User: The target is a four helix bundle protein from Gemmatimonadota: MLPPVAPYERLAAWRLSYRLVLGVYDATDDFPKHELYGLTSQARRAAFSVVANIAEGSAKRGGPEFRRYLDVALGSITELEVALLLARDRRYLTVESWTALERLRNHAGAVLWRLYQAISRHGHQKP
The starting binder is a nanobody: EVQLLESGGGLVQPGGSLRLSCAASGRTYGLVQMGWFRQAPGKGREFVATIAWITGKTYYGDSVKGRFTISRDNSKNTAYLQMNSLRAEDTAVYYCAAQAGPFSKSVSESDFDYWGQGTQVTVSS

Predicted starting complex, target first:
């Protein structure tokens, strides 16, 4: 049988964010070459930051530490929103591609927010 | 891993239509594109069509442009190949294929990580 899945793979927020970063790489592959170290890099970095922080936070001990990483991931979701908006307004993205990515970003963000809230409600208070 | 379940092949007269389906299961969150290749008797495997899984961009082989349409339904993890205006030359085993990992615009079969068992399409007068 296949190797067991990593713990973060069981998180819907992680799976959606992974699809999101793959979509961002697909979409930015068509950006002008002069954006390689500009908007392309910034969009990819923001998208990667979401998925990486969810994974890293899930490996930390305790809810407070996990929440810190999720907070960074939530910020990266917003950073990506701005990058995609700019890409649309610069006409690097078609309306169709932008709409697909924005829908996925919104979905990933909503699930990520619910994860953050769930960890906050349970609070890992020291005895 | 990803498993691909194909359906929809068969026998059809020239000018007819068929719709192929390919459902992906397993660790599908890593898929970047899905598509079809085909292999006619005595020939090598030929690229037919792919669709970028997240953005929906489509790519077609020259021999099928204008006649075949690829689409996907992300809620069902399923890709569809609508084949219209079929010709005898379209007779082949059609293989569904899926790419995981870094997206490639290449239409090389070596870029695809998962393959279905194939579905026979026969166009016969």
């Amino acid at each position: 049988m296949l190797p067991p899945v990593a713990p973060y793979e069981r998180l819907a927020a992680w799976r959606l964010s992974y699809r999101l970063v793959l979509g961002v790489y697909d979409a930015t592959d068509d950006f002008p070459k002069h954006e390689l170290y500009g908007l392309t890099s910034q969009a990819r970095r923001a998208a990667f930051s979401v998925v990486a922080n969810i994974a890293e936070g899930s490996a930390k001990r305790g809810g407070p530490e996990f929440r810190r990483y999720l907070d960074v991931a939530l910020g990266s979701i917003t950073e990506l929103e701005v990058a995609l908006l700019l890409a649309r307004d610069r006409r690097y993205l078609t309306v169709e591609s932008w709409t697909a990515l924005e829908r996925l970003r919104n979905h990933a963000g909503a699930v990520l927010w619910r994860l953050y809230q769930a960890i906050s409600r349970h609070g890992h208070q020291k005895p | 891993e990803v498993q691909l379940l194909e359906s929809g092949g068969g026998l059809v007269q020239p000018g007819g239509s068929l719709r192929l389906s390919c459902a992906a299961s397993g660790r599908t969150y890593g898929l970047v594109q899905m598509g079809w290749f085909r292999q006619a008797p005595g020939k090598g495997r030929e690229f037919v069509a792919t669709i970028a899984w997240i953005t929906g961009k489509t790519y077609y082989g020259d021999s099928v442009k204008g006649r075949f349409t690829i689409s996907r339904d992300n809620s069902k993890n399923t890709a569809y190949l609508q084949m219209n205006s079929l010709r005898a030359e379209d007779t082949a085993v059609y293989y569904c294929a899926a790419q995981a990992g870094p997206f490639s615009k290449s239409v090389s079969e070596s870029d695809f990580d998962y393959w279905g068992q194939g579905t026979q399409v026969t166009v016969s007068s």
How does it sit?

Expert: Structures and effects on binding alike come from a model's assessment of the interface, not from measurement. Numbering is sequential along each chain, without an antibody scheme.

In CDR1, binder R27 reaches the target's N-terminal loop, while T28, Y29 and V32 meet the helical surface from target E9 to L22. In CDR2, I54 rests on target G23 and L104. Binder T55 and K57, with F103 and K105 from CDR3, face the acidic target residues D26 and D30.

User: What do binder edits R27W and F103N do in the first round?

Expert: R27 hydrogen-bonds to the backbone of target P3 and lies against V5; F103 rests on target D26. The pair underperforms the start in silico. The variant cannot be placed reliably, and neither edit can be blamed alone.

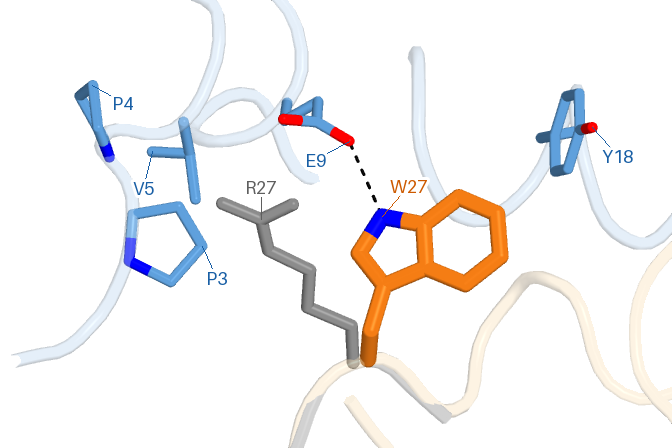
R27W near target P3, V5 and E9, with the old side chain gray, the new one orange and target residues blue. The close-ups each come from a single predicted structure, whose polar contacts are dashed; some don't hold up in repeat predictions, and the text doesn't count them.

User: What about R27K with A52I?

Expert: R27 holds the target loop, and A52 grazes target D26. The calculation disfavors the pair and leaves its placement uncertain. Lysine keeps the charge, so arginine's shape may matter, or isoleucine may crowd position 52.

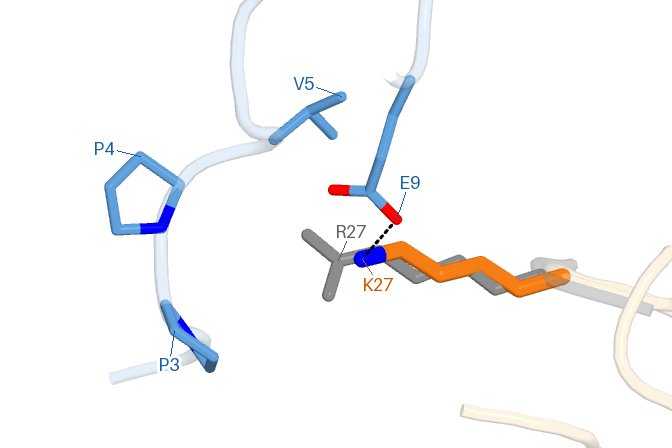
R27K beside target P3, V5 and E9.

User: And R27N with T28W?

Expert: Next to R27's loop contacts, T28 hydrogen-bonds to target R19. These edits are predicted to destabilize the complex. No dependable arrangement emerges, perhaps because neighboring polar anchors change together.

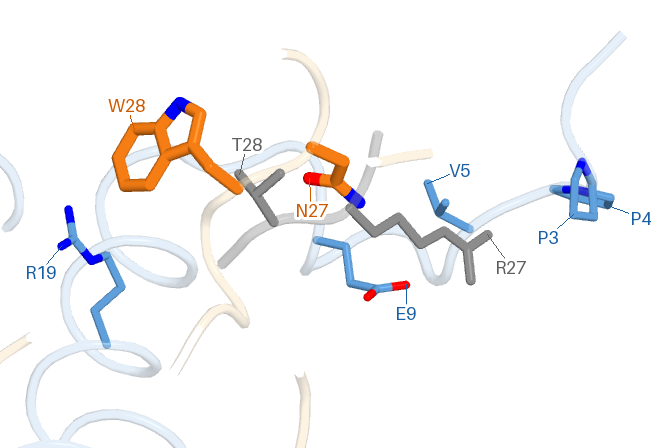
R27N and T28W with target P3, V5, E9 and R19.

User: How does I54V fare?

Expert: I54 sits against target G23 and L104. The edit is favored by the calculation and gives the new running best. Valine keeps those contacts and adds target L101; being smaller, it may let CDR2 settle closer between the helices.

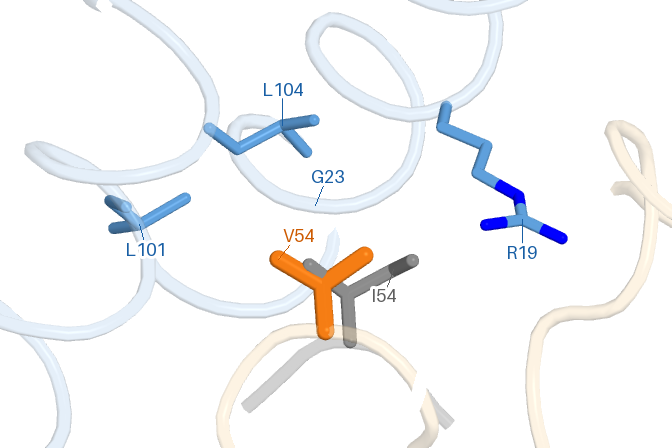
I54V among target G23, L101 and L104.

User: What does R27F do?

Expert: It replaces the arginine touching target P3 and V5, and heavily underperforms the running best in silico. The modelled position is unreliable, but phenylalanine lacks the charge and hydrogen-bond donors this site may need.

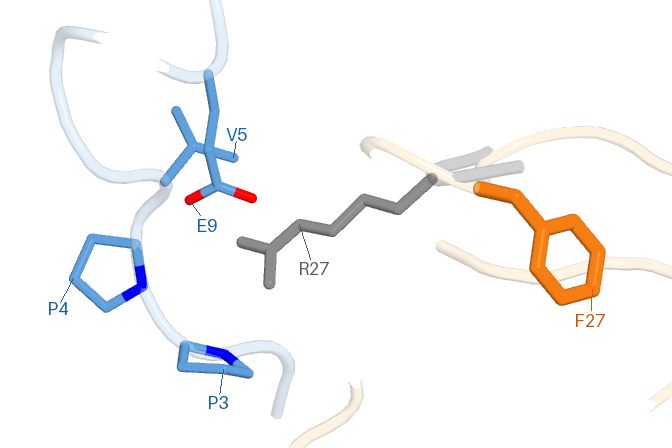
R27F laid onto the earlier design's pose, near target P3, V5 and E9.

User: And V32E with A52W?

Expert: V32 lies against target L22, and A52 skims target D26. The combination is disfavored by the calculation, with no trustworthy placement. A charge beside leucine or tryptophan's bulk could be responsible.

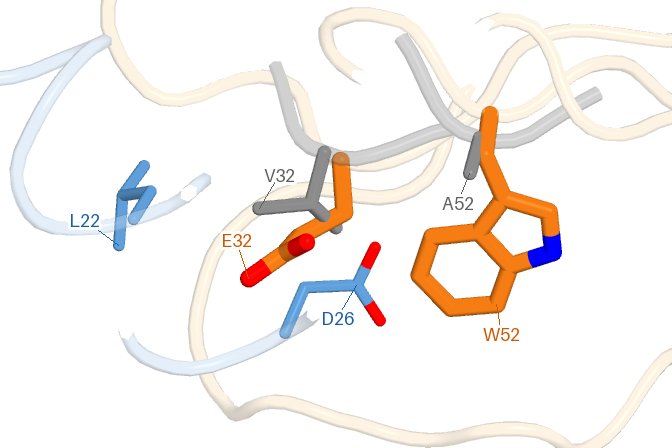
V32E and A52W with target L22 and D26.

User: What happens with F103L?

Expert: F103 leans on target D26. The variant performs about equally in silico, so the running best keeps phenylalanine. Leucine still covers D26, suggesting the ring is dispensable, although binder T55 loses its hydrogen bond to D26 and K57 its salt bridge to target D30.

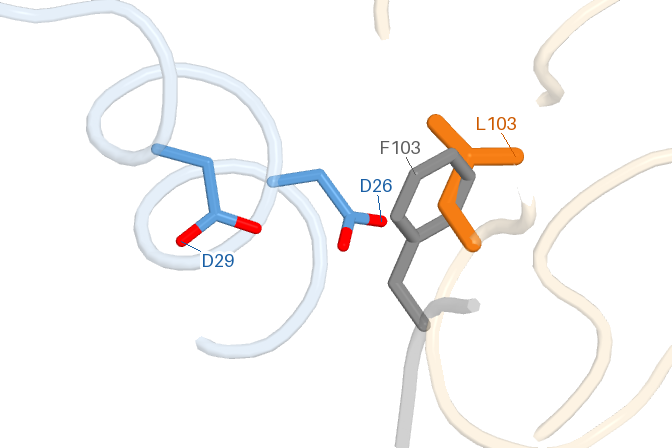
F103L beside target D26 and D29.

User: What about R27Q?

Expert: R27 again starts against target P3 and V5. Glutamine is predicted to destabilize the complex. It only brushes target V5 and E9, binder T28 and T55 lose their hydrogen bonds, and binder E1 leaves target L2. A shorter, neutral donor seems unable to replace arginine.

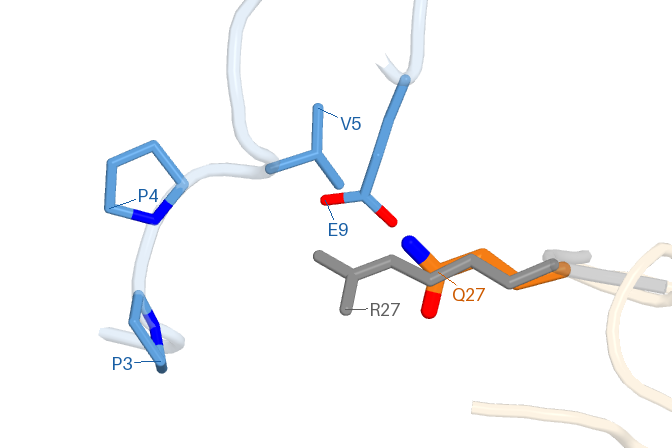
R27Q near target P3, V5 and E9.

User: And T28L?

Expert: T28 hydrogen-bonds to target R19. Leucine underperforms in silico. It hardly reaches R19, and binder V54 loses target L101. The missing hydroxyl is the likely cost.

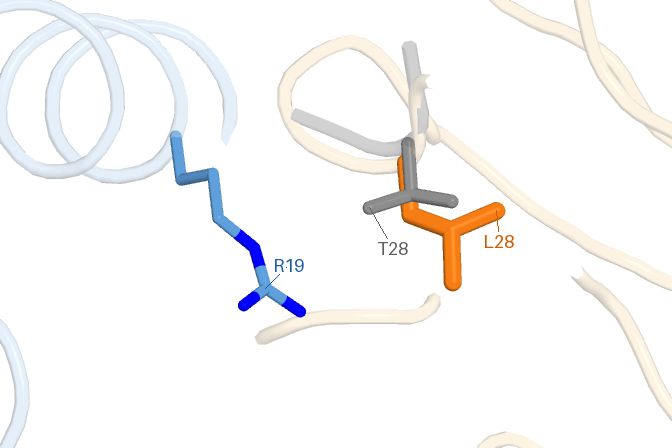
T28L beside target R19.

User: What does K105R do?

Expert: K105 forms a salt bridge with target D30. The calculation strongly favors the edit, which joins I54V in the running best. Arginine instead lies along target D26 and pairs with its charge, while binder S104 gains a hydrogen bond to target D29 and T55 meets target S97. This fit to the acidic patch apparently outweighs losing T55's bond to D26 and some packing at target E9 and L101.

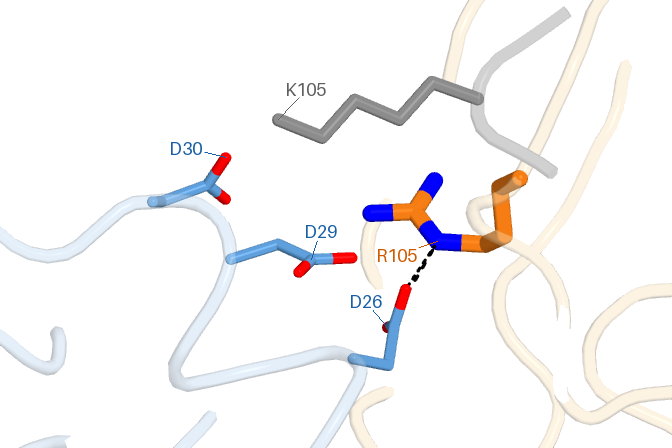
K105R with target D26, D29 and D30.

User: How about G30I with W53F?

Expert: G30 scarcely meets target Y18 and L22, and W53 grazes target R19. Together the edits are predicted to stabilize the complex, and both carry forward. I30 now rests on Y18 and F53 on R19, and framework N77 hydrogen-bonds to R19, though R27 loses its bond to target P3. Snugger packing may explain the gain, but neither edit is isolated.

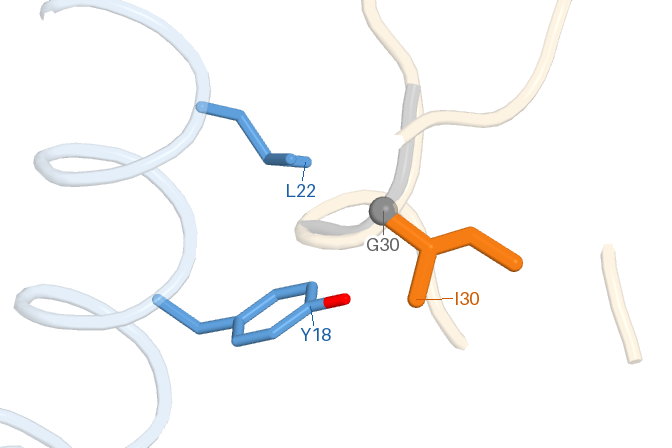
G30I beside target Y18 and L22.

User: And A52M with S104R?

Expert: A52 lightly touches target D26, and S104 hydrogen-bonds to target D29. The pair falls far below the running best in silico. Methionine presses against D26, but arginine finds no lasting partner, so the lost D29 bond is a plausible cause.

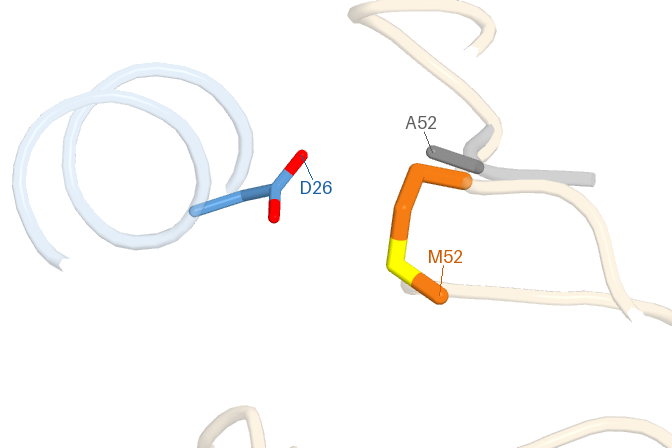
A52M beside target D26.

User: What about Y29F with S104R?

Expert: Y29 hydrogen-bonds to target E9 and nestles against E9, W14 and R15; S104 holds target D29. This round is strongly disfavored by the calculation. F29 keeps the packing and adds target Y18, but neither hydrogen bond survives, and binder R105 loses its salt bridge to D26. These polar losses probably dominate.

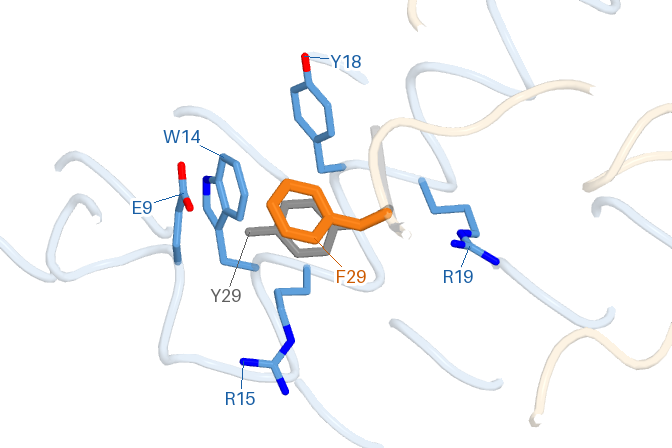
Y29F among target E9, W14, R15 and Y18.

User: And Y29F with V32S?

Expert: Y29 bonds to target E9, and V32 covers target L22. The variant underperforms in silico. F29 again packs without the hydrogen bond, serine hardly reaches L22, and binder S104 loses its bond to D29. Either the missing tyrosine hydroxyl or the reduced hydrophobic contact could account for it.

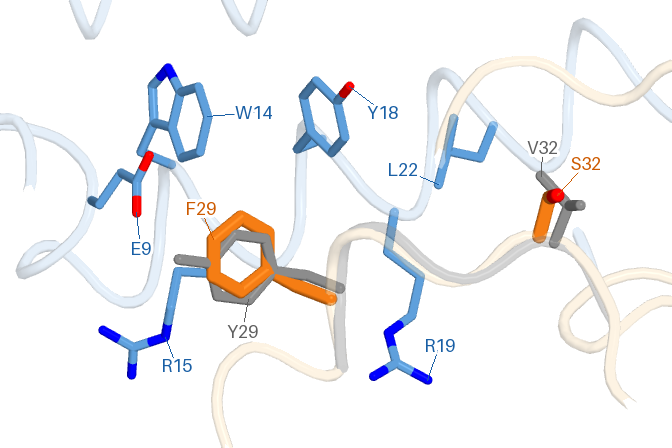
Y29F and V32S with target E9, W14, R15, Y18 and L22.

User: What does R105P do?

Expert: R105 lies against target D26 in a salt bridge. Proline is predicted to destabilize the complex greatly. It makes no persistent target contact; it removes the charge and may also distort CDR3.

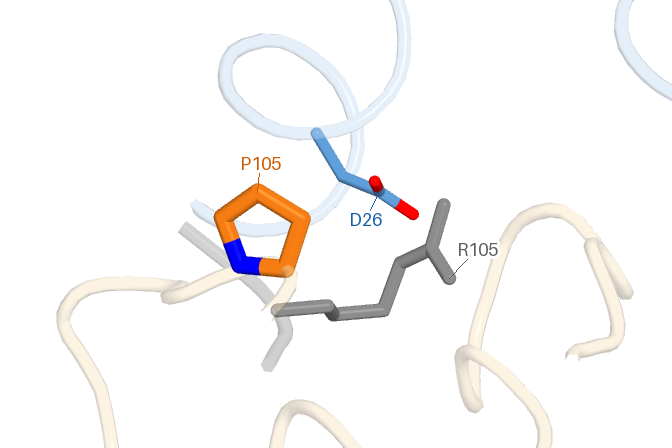
R105P beside target D26.

User: And S104R alone?

Expert: S104 hydrogen-bonds to target D29. The calculation strongly disfavors the edit. Arginine finds no stable partner despite the nearby acids, and binder I30, T55 and R105 lose packing. The site seems to suit a small donor, and this edit alone could explain the large drops in the pairs containing it.

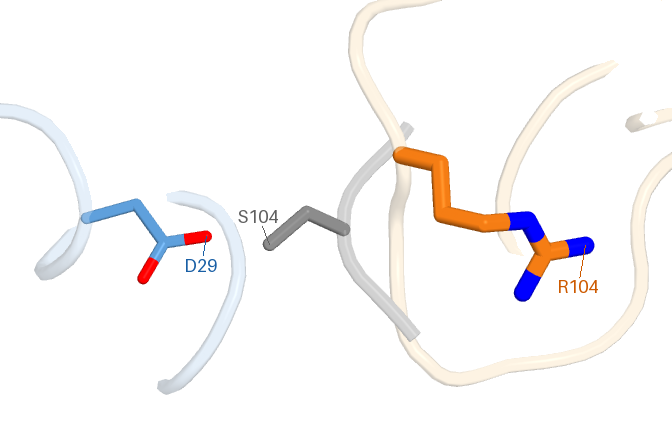
S104R beside target D29.

User: How about A52M with V107T?

Expert: A52 skims target D26, while V107 has no regular contact with the target. The pair underperforms by a wide margin in silico. M52 settles on D26, binder R105 loses its packing there, and T107 remains unengaged. Methionine may compete with R105, or threonine may alter CDR3; the contacts do not settle it.

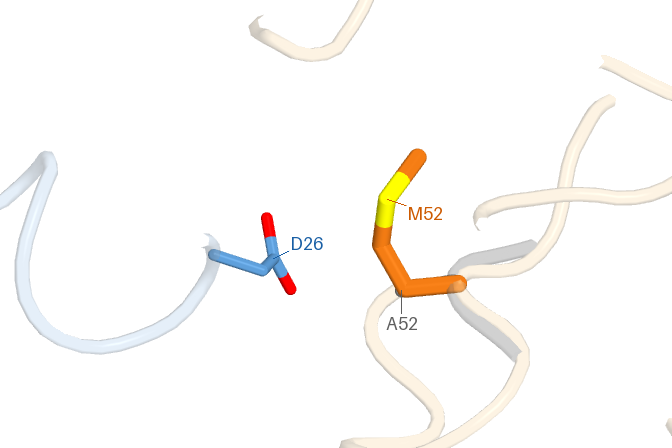
A52M next to target D26.

User: Which design is best overall?

Expert: The one carrying G30I, W53F, I54V and K105R, which far outperforms the start in silico and has a confidently predicted interface: EVQLLESGGGLVQPGGSLRLSCAASGRTYILVQMGWFRQAPGKGREFVATIAFVTGKTYYGDSVKGRFTISRDNSKNTAYLQMNSLRAEDTAVYYCAAQAGPFSRSVSESDFDYWGQGTQVTVSS

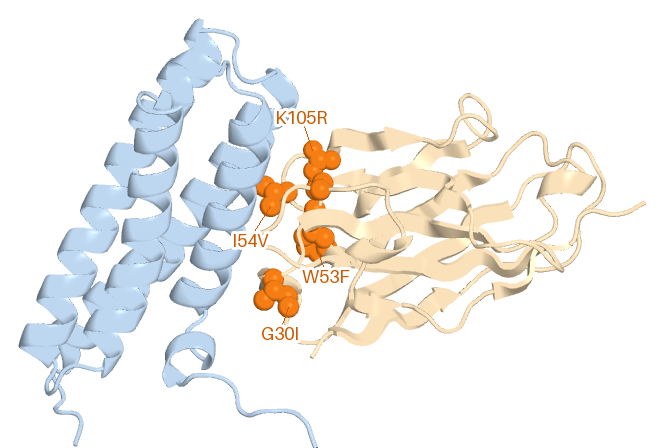
The whole final complex, with the target pale blue, the binder pale orange and side chains that differ from the start as orange spheres.

User: What does this target want from a binder?

Expert: The predictions favor a hydrophobic center between polar anchors. In CDR1, they favor arginine at 27, which ends up in a salt bridge with target E9, threonine at 28 bonding to target R19, and tyrosine at 29 bonding to E9 while resting on W14 and R15.

In the center, binder I30, V32, F53 and V54 cover target Y18, L22, R19 and the G23/L104 patch, respectively. Only the preference for valine at 54 rests on a single edit; positions 29, 30, 32 and 53 change only in pairs.

At the acidic end, the predictions favor arginine at 105 against target D26 and a small serine at 104 bonding to D29, while binder K57 pairs with D30.

They disfavor aromatic or neutral replacements at 27, leucine at 28, arginine at 104 and proline at 105. Larger residues at 52 also underperform, though always alongside another edit. Positive charge appears useful only where the side chain can fit against an acidic partner.